A small helical domain whose surface mixes acidic and basic side chains with exposed nonpolar ones poses an awkward chemical problem: a binder has to cover the greasy parts without burying a charge that lacks a partner. The target here was the DnaB-like helicase N terminal domain protein from Orientia tsutsugamushi, and the binder was a 123-residue nanobody. All structures and binding effects described here were computed, and none was measured.

Target sequence: MEKDLAKIAPNNIQAEQMILRAILINNRALYNINEFLLPEHFYEPLHGKIYKSINLIISKGISATVISLKNMLGNELVFEEIGGVDYLAKLTTLALS

Starting nanobody: EVQLLESGGGEVQPGGSLRLSCAASGFTFSDYYMSWYRQAPGKQREWVSVISLVGLTKYAESVKGRFTISRDNAKNTLYLQMSSLRAEDTAVYYCVRLDLSSSLSFKAVEKYWGQGTLVTVKP

Numbering runs sequentially along each chain, without an antibody scheme, and mutations always belong to the binder. The starting nanobody could not be placed on the target with confidence.

The first candidate, S30R/Y33F in CDR1, probably impaired binding, going by the prediction. It added a positive charge and removed a hydroxyl, but with no reliable pose before or after, no contact could explain the result.

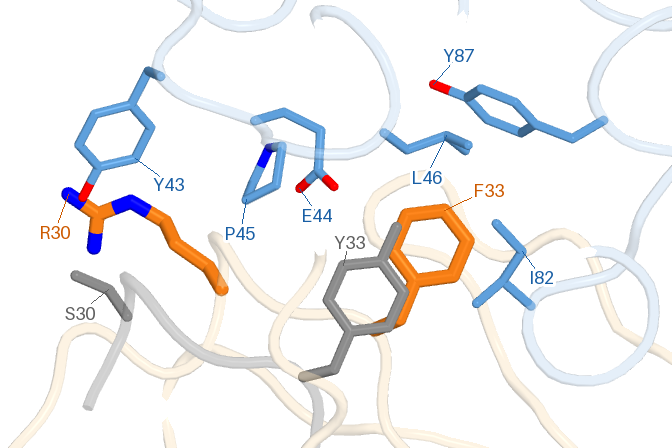
Y33F and S30R near target E44, P45 and I82, with old side chains in gray, new ones in orange and target residues in blue. Only one of the repeated predictions is pictured each time, with dashes for its possible hydrogen bonds; only those that persist from model to model count as bonds in the text.

Carrying D31V/L104T, the binder was predicted to bind about as well as the starting design. Removing an acid from CDR1 and putting a small polar residue into CDR3 left the pose unresolved, and neither mutation was kept.

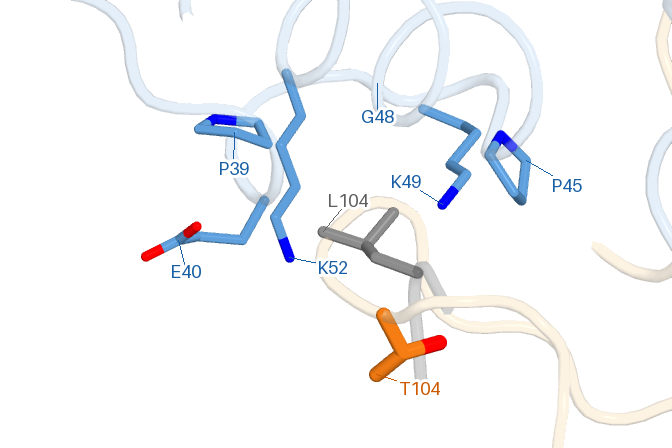
L104T with target P39, E40, K49 and K52.

When F106L went into CDR3, predicted affinity fell. The position stayed hydrophobic but lost its aromatic ring, and the placement remained too uncertain to say why that mattered.

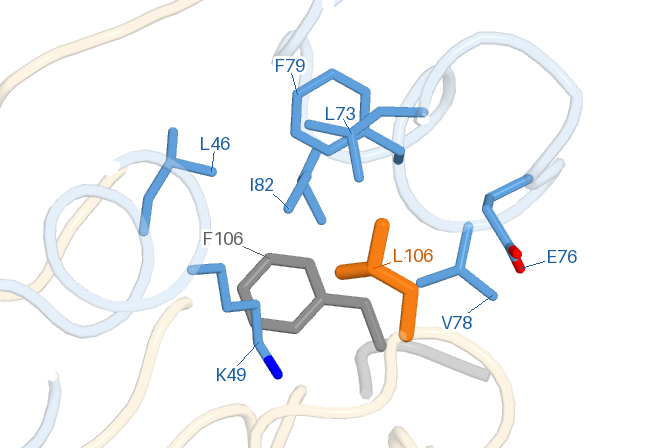
F106L with target K49, V78, F79 and I82.

For V54R/L104I, the computed direction of binding was downward. A long cation replaced a small hydrophobe in CDR2, and a CDR3 leucine became its β-branched isomer. Again there were no dependable contacts to interpret.

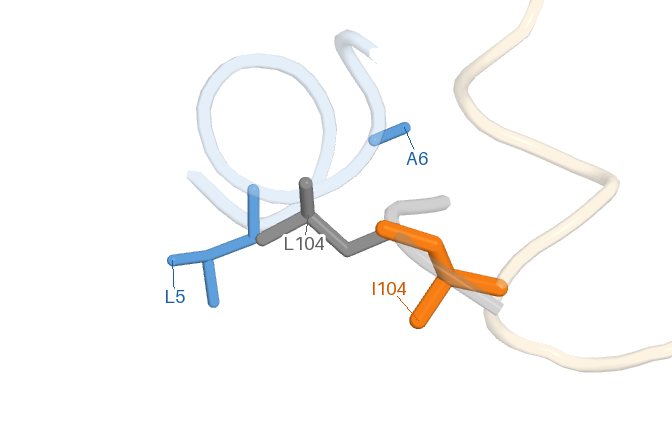
L104I near target L5 and A6, with the old binder laid onto the new pose.

The predicted outcome of K58H in CDR2 was a gain in binding. A credible pose emerged, with H58 resting against target I82 and G83. A flat, compact imidazole plausibly suited the exposed backbone around a glycine better than a flexible, charged lysine did. This became the best design so far.

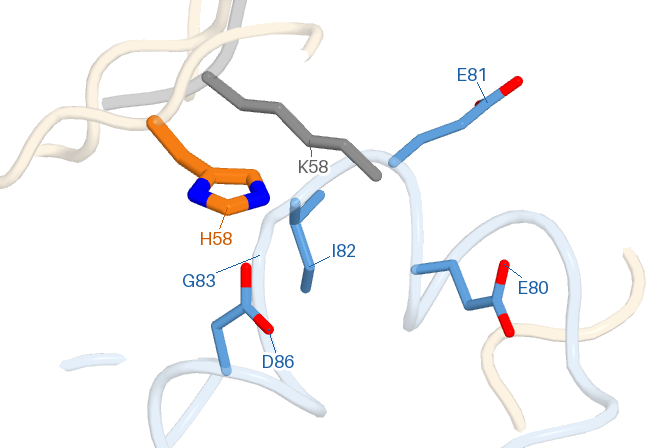
K58H with target I82, G83 and D86.

K107R in CDR3 probably made no difference to modelled binding. Neither lysine nor arginine held a lasting contact with the target, so the exchange had little to act on and was not kept.

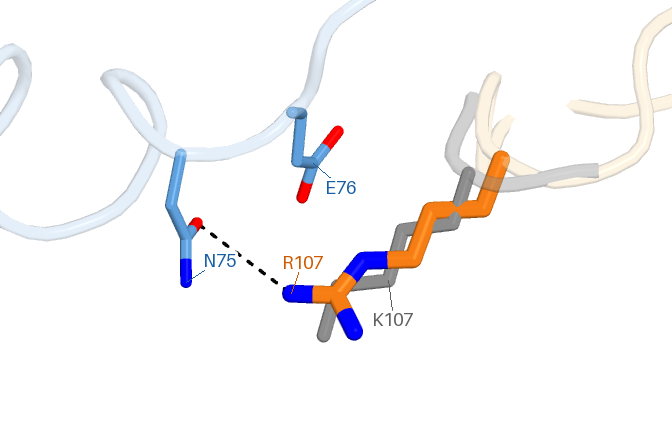
K107R with target N75 and E76.

With S52Y/L104Y, the binder was predicted to bind far more weakly than the best design so far. S52 in CDR2 had hydrogen-bonded to target E44, while L104 had only grazed target K49 and K52. The two tyrosines left no trustworthy pose. A bulky ring may not have fitted where serine met the carboxylate, though either mutation could have been responsible.

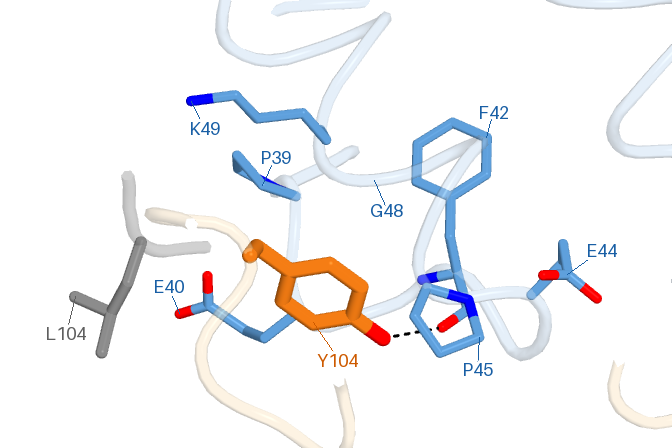
L104Y with target P39, E40, P45 and K49.

Putting V54G/H58Q into CDR2 sent predicted affinity sharply down. V54 had lain against target I13 and Y43, and H58 against target I82 and G83; afterwards the placement was uncertain. A hydrophobic side chain and a ring disappeared together, so their effects could not be separated.

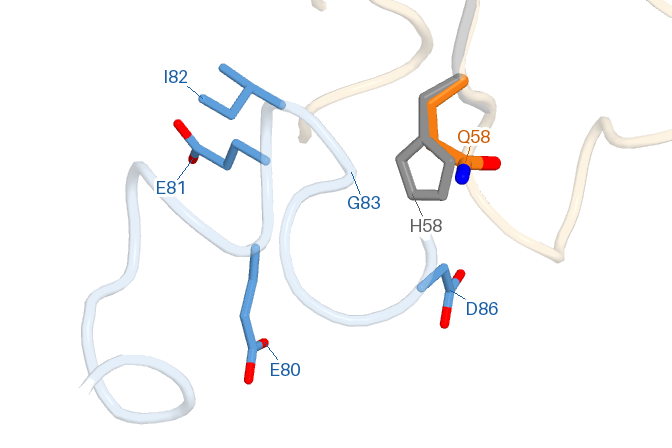
H58Q near target I82, G83 and D86, with the variant laid onto the earlier design's pose.

The prediction for L100W/K107Y in CDR3 pointed toward weaker binding. L100 had leaned on target I82, K107 had no regular partner, and the variant lacked a convincing pose. Crowding by the much larger tryptophan was a reasonable suspicion, but it was not tested alone.

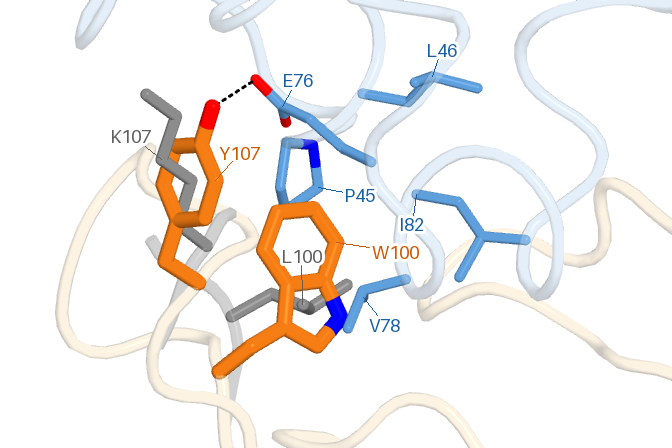
L100W and K107Y with target P45, E76, V78 and I82.

The result of Y33F/S102T was a large loss of predicted binding. Y33 had hydrogen-bonded to target E44 while packing against E44, P45 and I82, whereas S102 in CDR3 had merely brushed target K49. The pose became unreliable. Since phenylalanine keeps the ring, the missing hydroxyl seemed the likelier cause, although the threonine could have contributed.

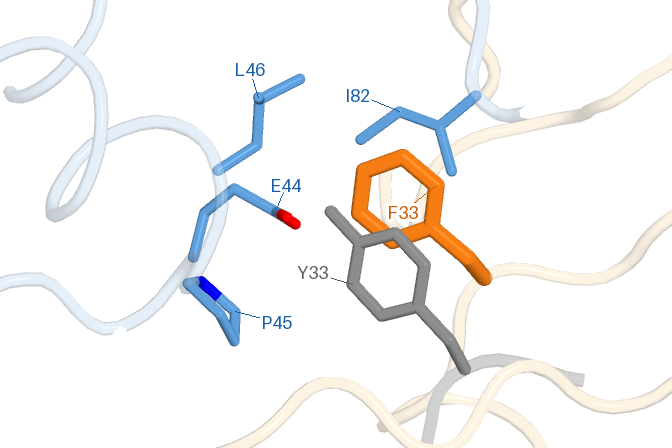
Y33F with target E44, P45, L46 and I82.

L104S/F106I in CDR3 probably improved binding, and by a large predicted margin. Where leucine had skimmed target K49 and K52, S104 settled against target P39 and E40. I106 kept the phenylalanine's contacts with target K49 and I82 but exchanged V78 and F79 for P45. Elsewhere, binder S105 gained a hydrogen bond to target K52, the binder's Y59 backbone gained one to target D86, and framework W47 met target E80.

The smaller side chains may have let the whole nanobody seat more closely. Size alone was an incomplete explanation, since F106L had fared worse in the starting design, and the credit belonged to the pair. Both mutations joined K58H in the best design so far.

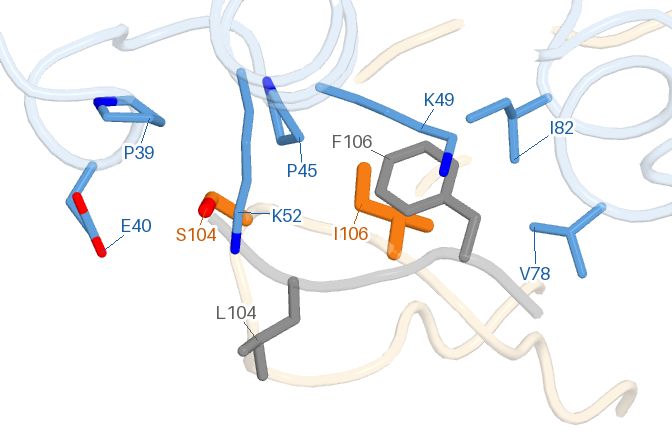
F106I and L104S with target P39, E40, P45, K49 and I82.

Carrying Y33L, the binder fell far below that design in predicted binding. The tyrosine had been hydrogen-bonding to target E44 and the backbone of target L46, with its ring against E44, P45 and I82. Leucine offered neither hydroxyl nor ring, and no clear pose survived. Together with the two phenylalanine candidates, this suggested that hydrophobic bulk alone was insufficient here.

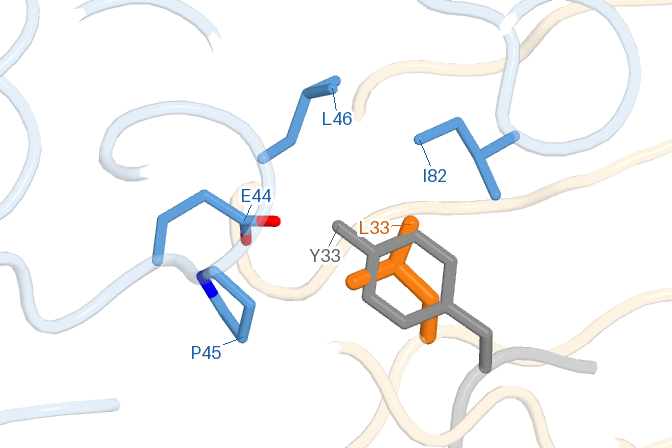
Y33L with target E44, P45, L46 and I82.

When L53E/H58Y was introduced into CDR2, computed affinity dropped steeply. L53 had covered target P45, and H58 had packed against target G83, D86 and Y87 while hydrogen-bonding to D86. The variant could not be placed reliably. A new carboxylate near target E44 could have been repelled, or tyrosine could have been too long for the histidine's niche.

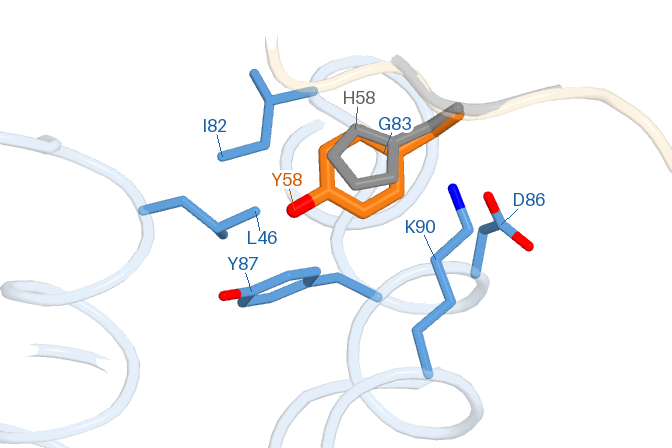
H58Y near target G83, D86, Y87 and K90, with the variant laid onto the earlier design's pose.

For L56R in CDR2, predicted binding moved in neither direction. Leucine had touched target E44; arginine lay against target Y87 instead, and the pose shifted. Binder L53 reached target Y43, binder L100 reached target K49, and H58 hydrogen-bonded to target E80. Meanwhile Y33 lost its bond to the target's L46 backbone, and W47 left target E80 and G83. Gains and losses apparently cancelled, and leucine stayed.

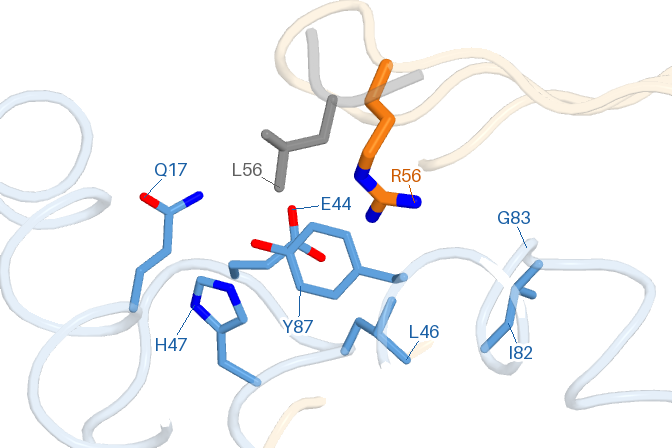
L56R with target E44, L46 and Y87.

The outcome of K111R in CDR3 was a loss of predicted binding. Both residues formed a salt bridge with target E81. Binder S104 picked up target G48, but the Y59 backbone lost its hydrogen bond to target D86. Accommodating the larger guanidinium may have disturbed that bond, even with the charge conserved.

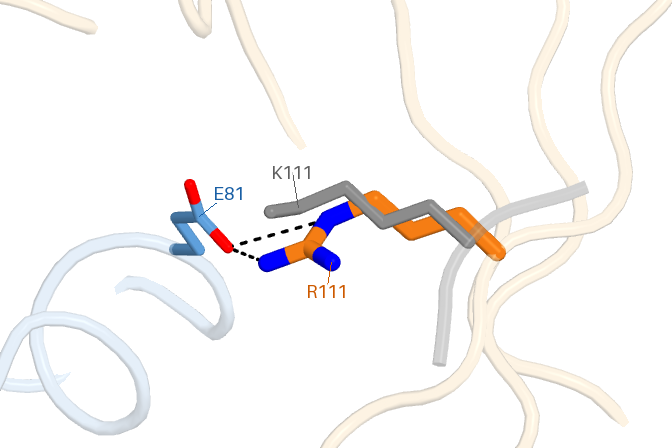
K111R with target E81.

F29V/V54G probably strengthened binding in the modelled complex. Position 29 in CDR1 had no persistent target contact before or after. Position 54 gave up valine's packing against target I13 and Y43 for a backbone hydrogen bond to target E44, and neighbouring L53 took up contact with Y43. Glycine's flexibility may have let the loop turn toward the carboxylate, although an indirect effect of F29V remained possible.

Both mutations were carried forward. The result also cast suspicion on H58Q in the earlier V54G/H58Q candidate, though the background had changed since.

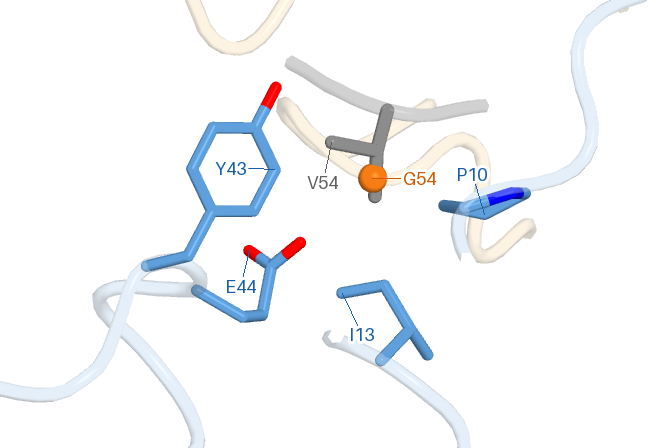
V54G with target I13, Y43 and E44.

Bearing H58Q/S104L, the binder was expected to bind far less well than the best design so far. H58 had been hydrogen-bonding to target D86 and K90 and packing against G83, D86 and Y87, while S104 sat against target P39. No dependable pose remained. Glutamine can hydrogen-bond but lacks a ring, and leucine restored bulk to CDR3; either could have unseated the binder.

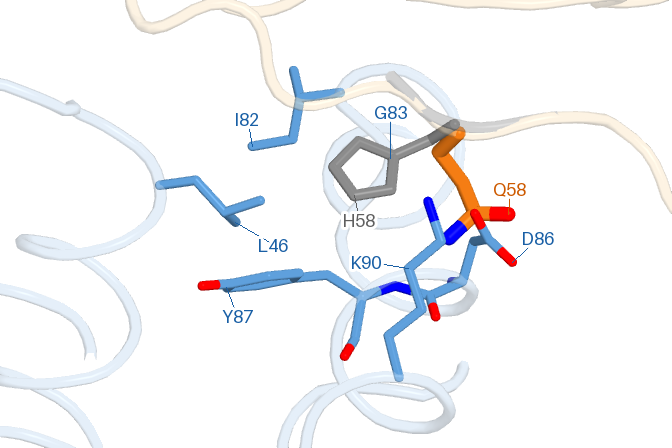
H58Q near target G83, D86, Y87 and K90, with the variant superposed on the earlier design's pose.

When L53F/V109F went in, predicted affinity fell a long way. F53 in CDR2 retained the leucine's contacts with target Y43 and P45, and F109 in CDR3 pressed on target V78 and E81, which valine had scarcely reached. However, Y33 stopped packing against target E44, and S105 lost its backbone hydrogen bond to target K49. The added rings seemed to gain local contact at the expense of the wider fit.

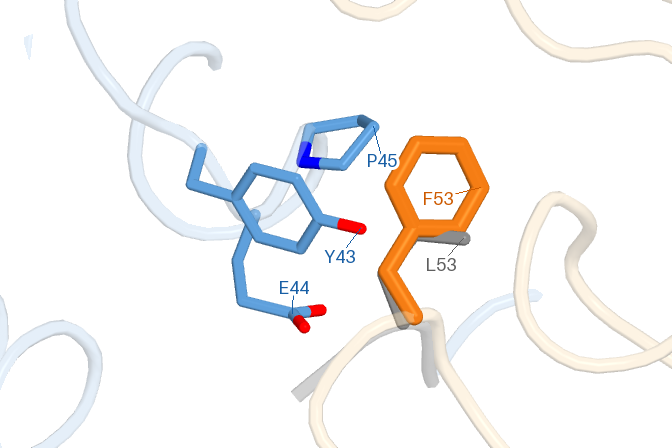
L53F with target Y43, E44 and P45.

The best design overall carried F29V/V54G/K58H/L104S/F106I. It had a confidently modelled interface and was predicted to bind far better than the starting nanobody.

Final sequence: EVQLLESGGGEVQPGGSLRLSCAASGFTVSDYYMSWYRQAPGKQREWVSVISLGGLTHYAESVKGRFTISRDNAKNTLYLQMSSLRAEDTAVYYCVRLDLSSSSSIKAVEKYWGQGTLVTVKP

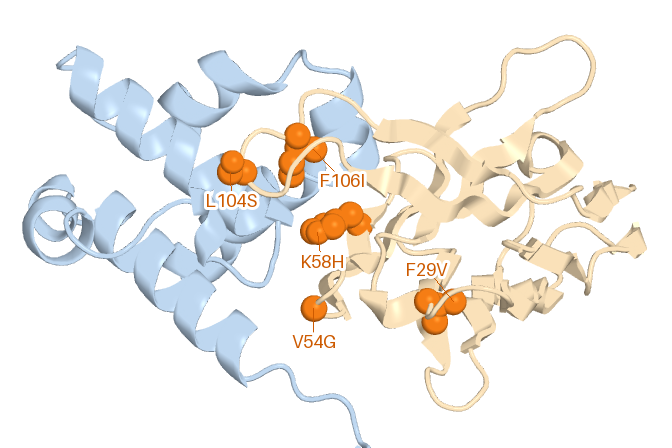
The whole final complex, with the target in pale blue, the binder in pale orange and side chains that differ from the start as orange spheres.

Taken together, the predictions favored a binder that surrounded target E44 with hydrogen bonds, from the Y33 hydroxyl, S52 and the G54 backbone. Around these they favored moderately sized aliphatic residues: L53, L100 and I106 on target P45, V50 and I106 on target I82, and L56 on target I13 and Y87. Histidine was the preferred residue at binder position 58, pairing a compact ring with hydrogen bonds to target D86 and K90. Polar partners completed the interface, with binder Y37 and K111 meeting target E81, binder K64 and the Y59 backbone meeting target D86, and binder S105, beside a small S104, meeting target K49 and K52.

The predictions argued against replacing Y33 or H58, and even against arginine for K111. Candidates that brought large aromatics to binder positions 52, 53, 100, 104 or 109 also fared worse, although always as paired mutations. What they favored on this surface was a close fit of compact side chains that left the hydrogen bonds intact.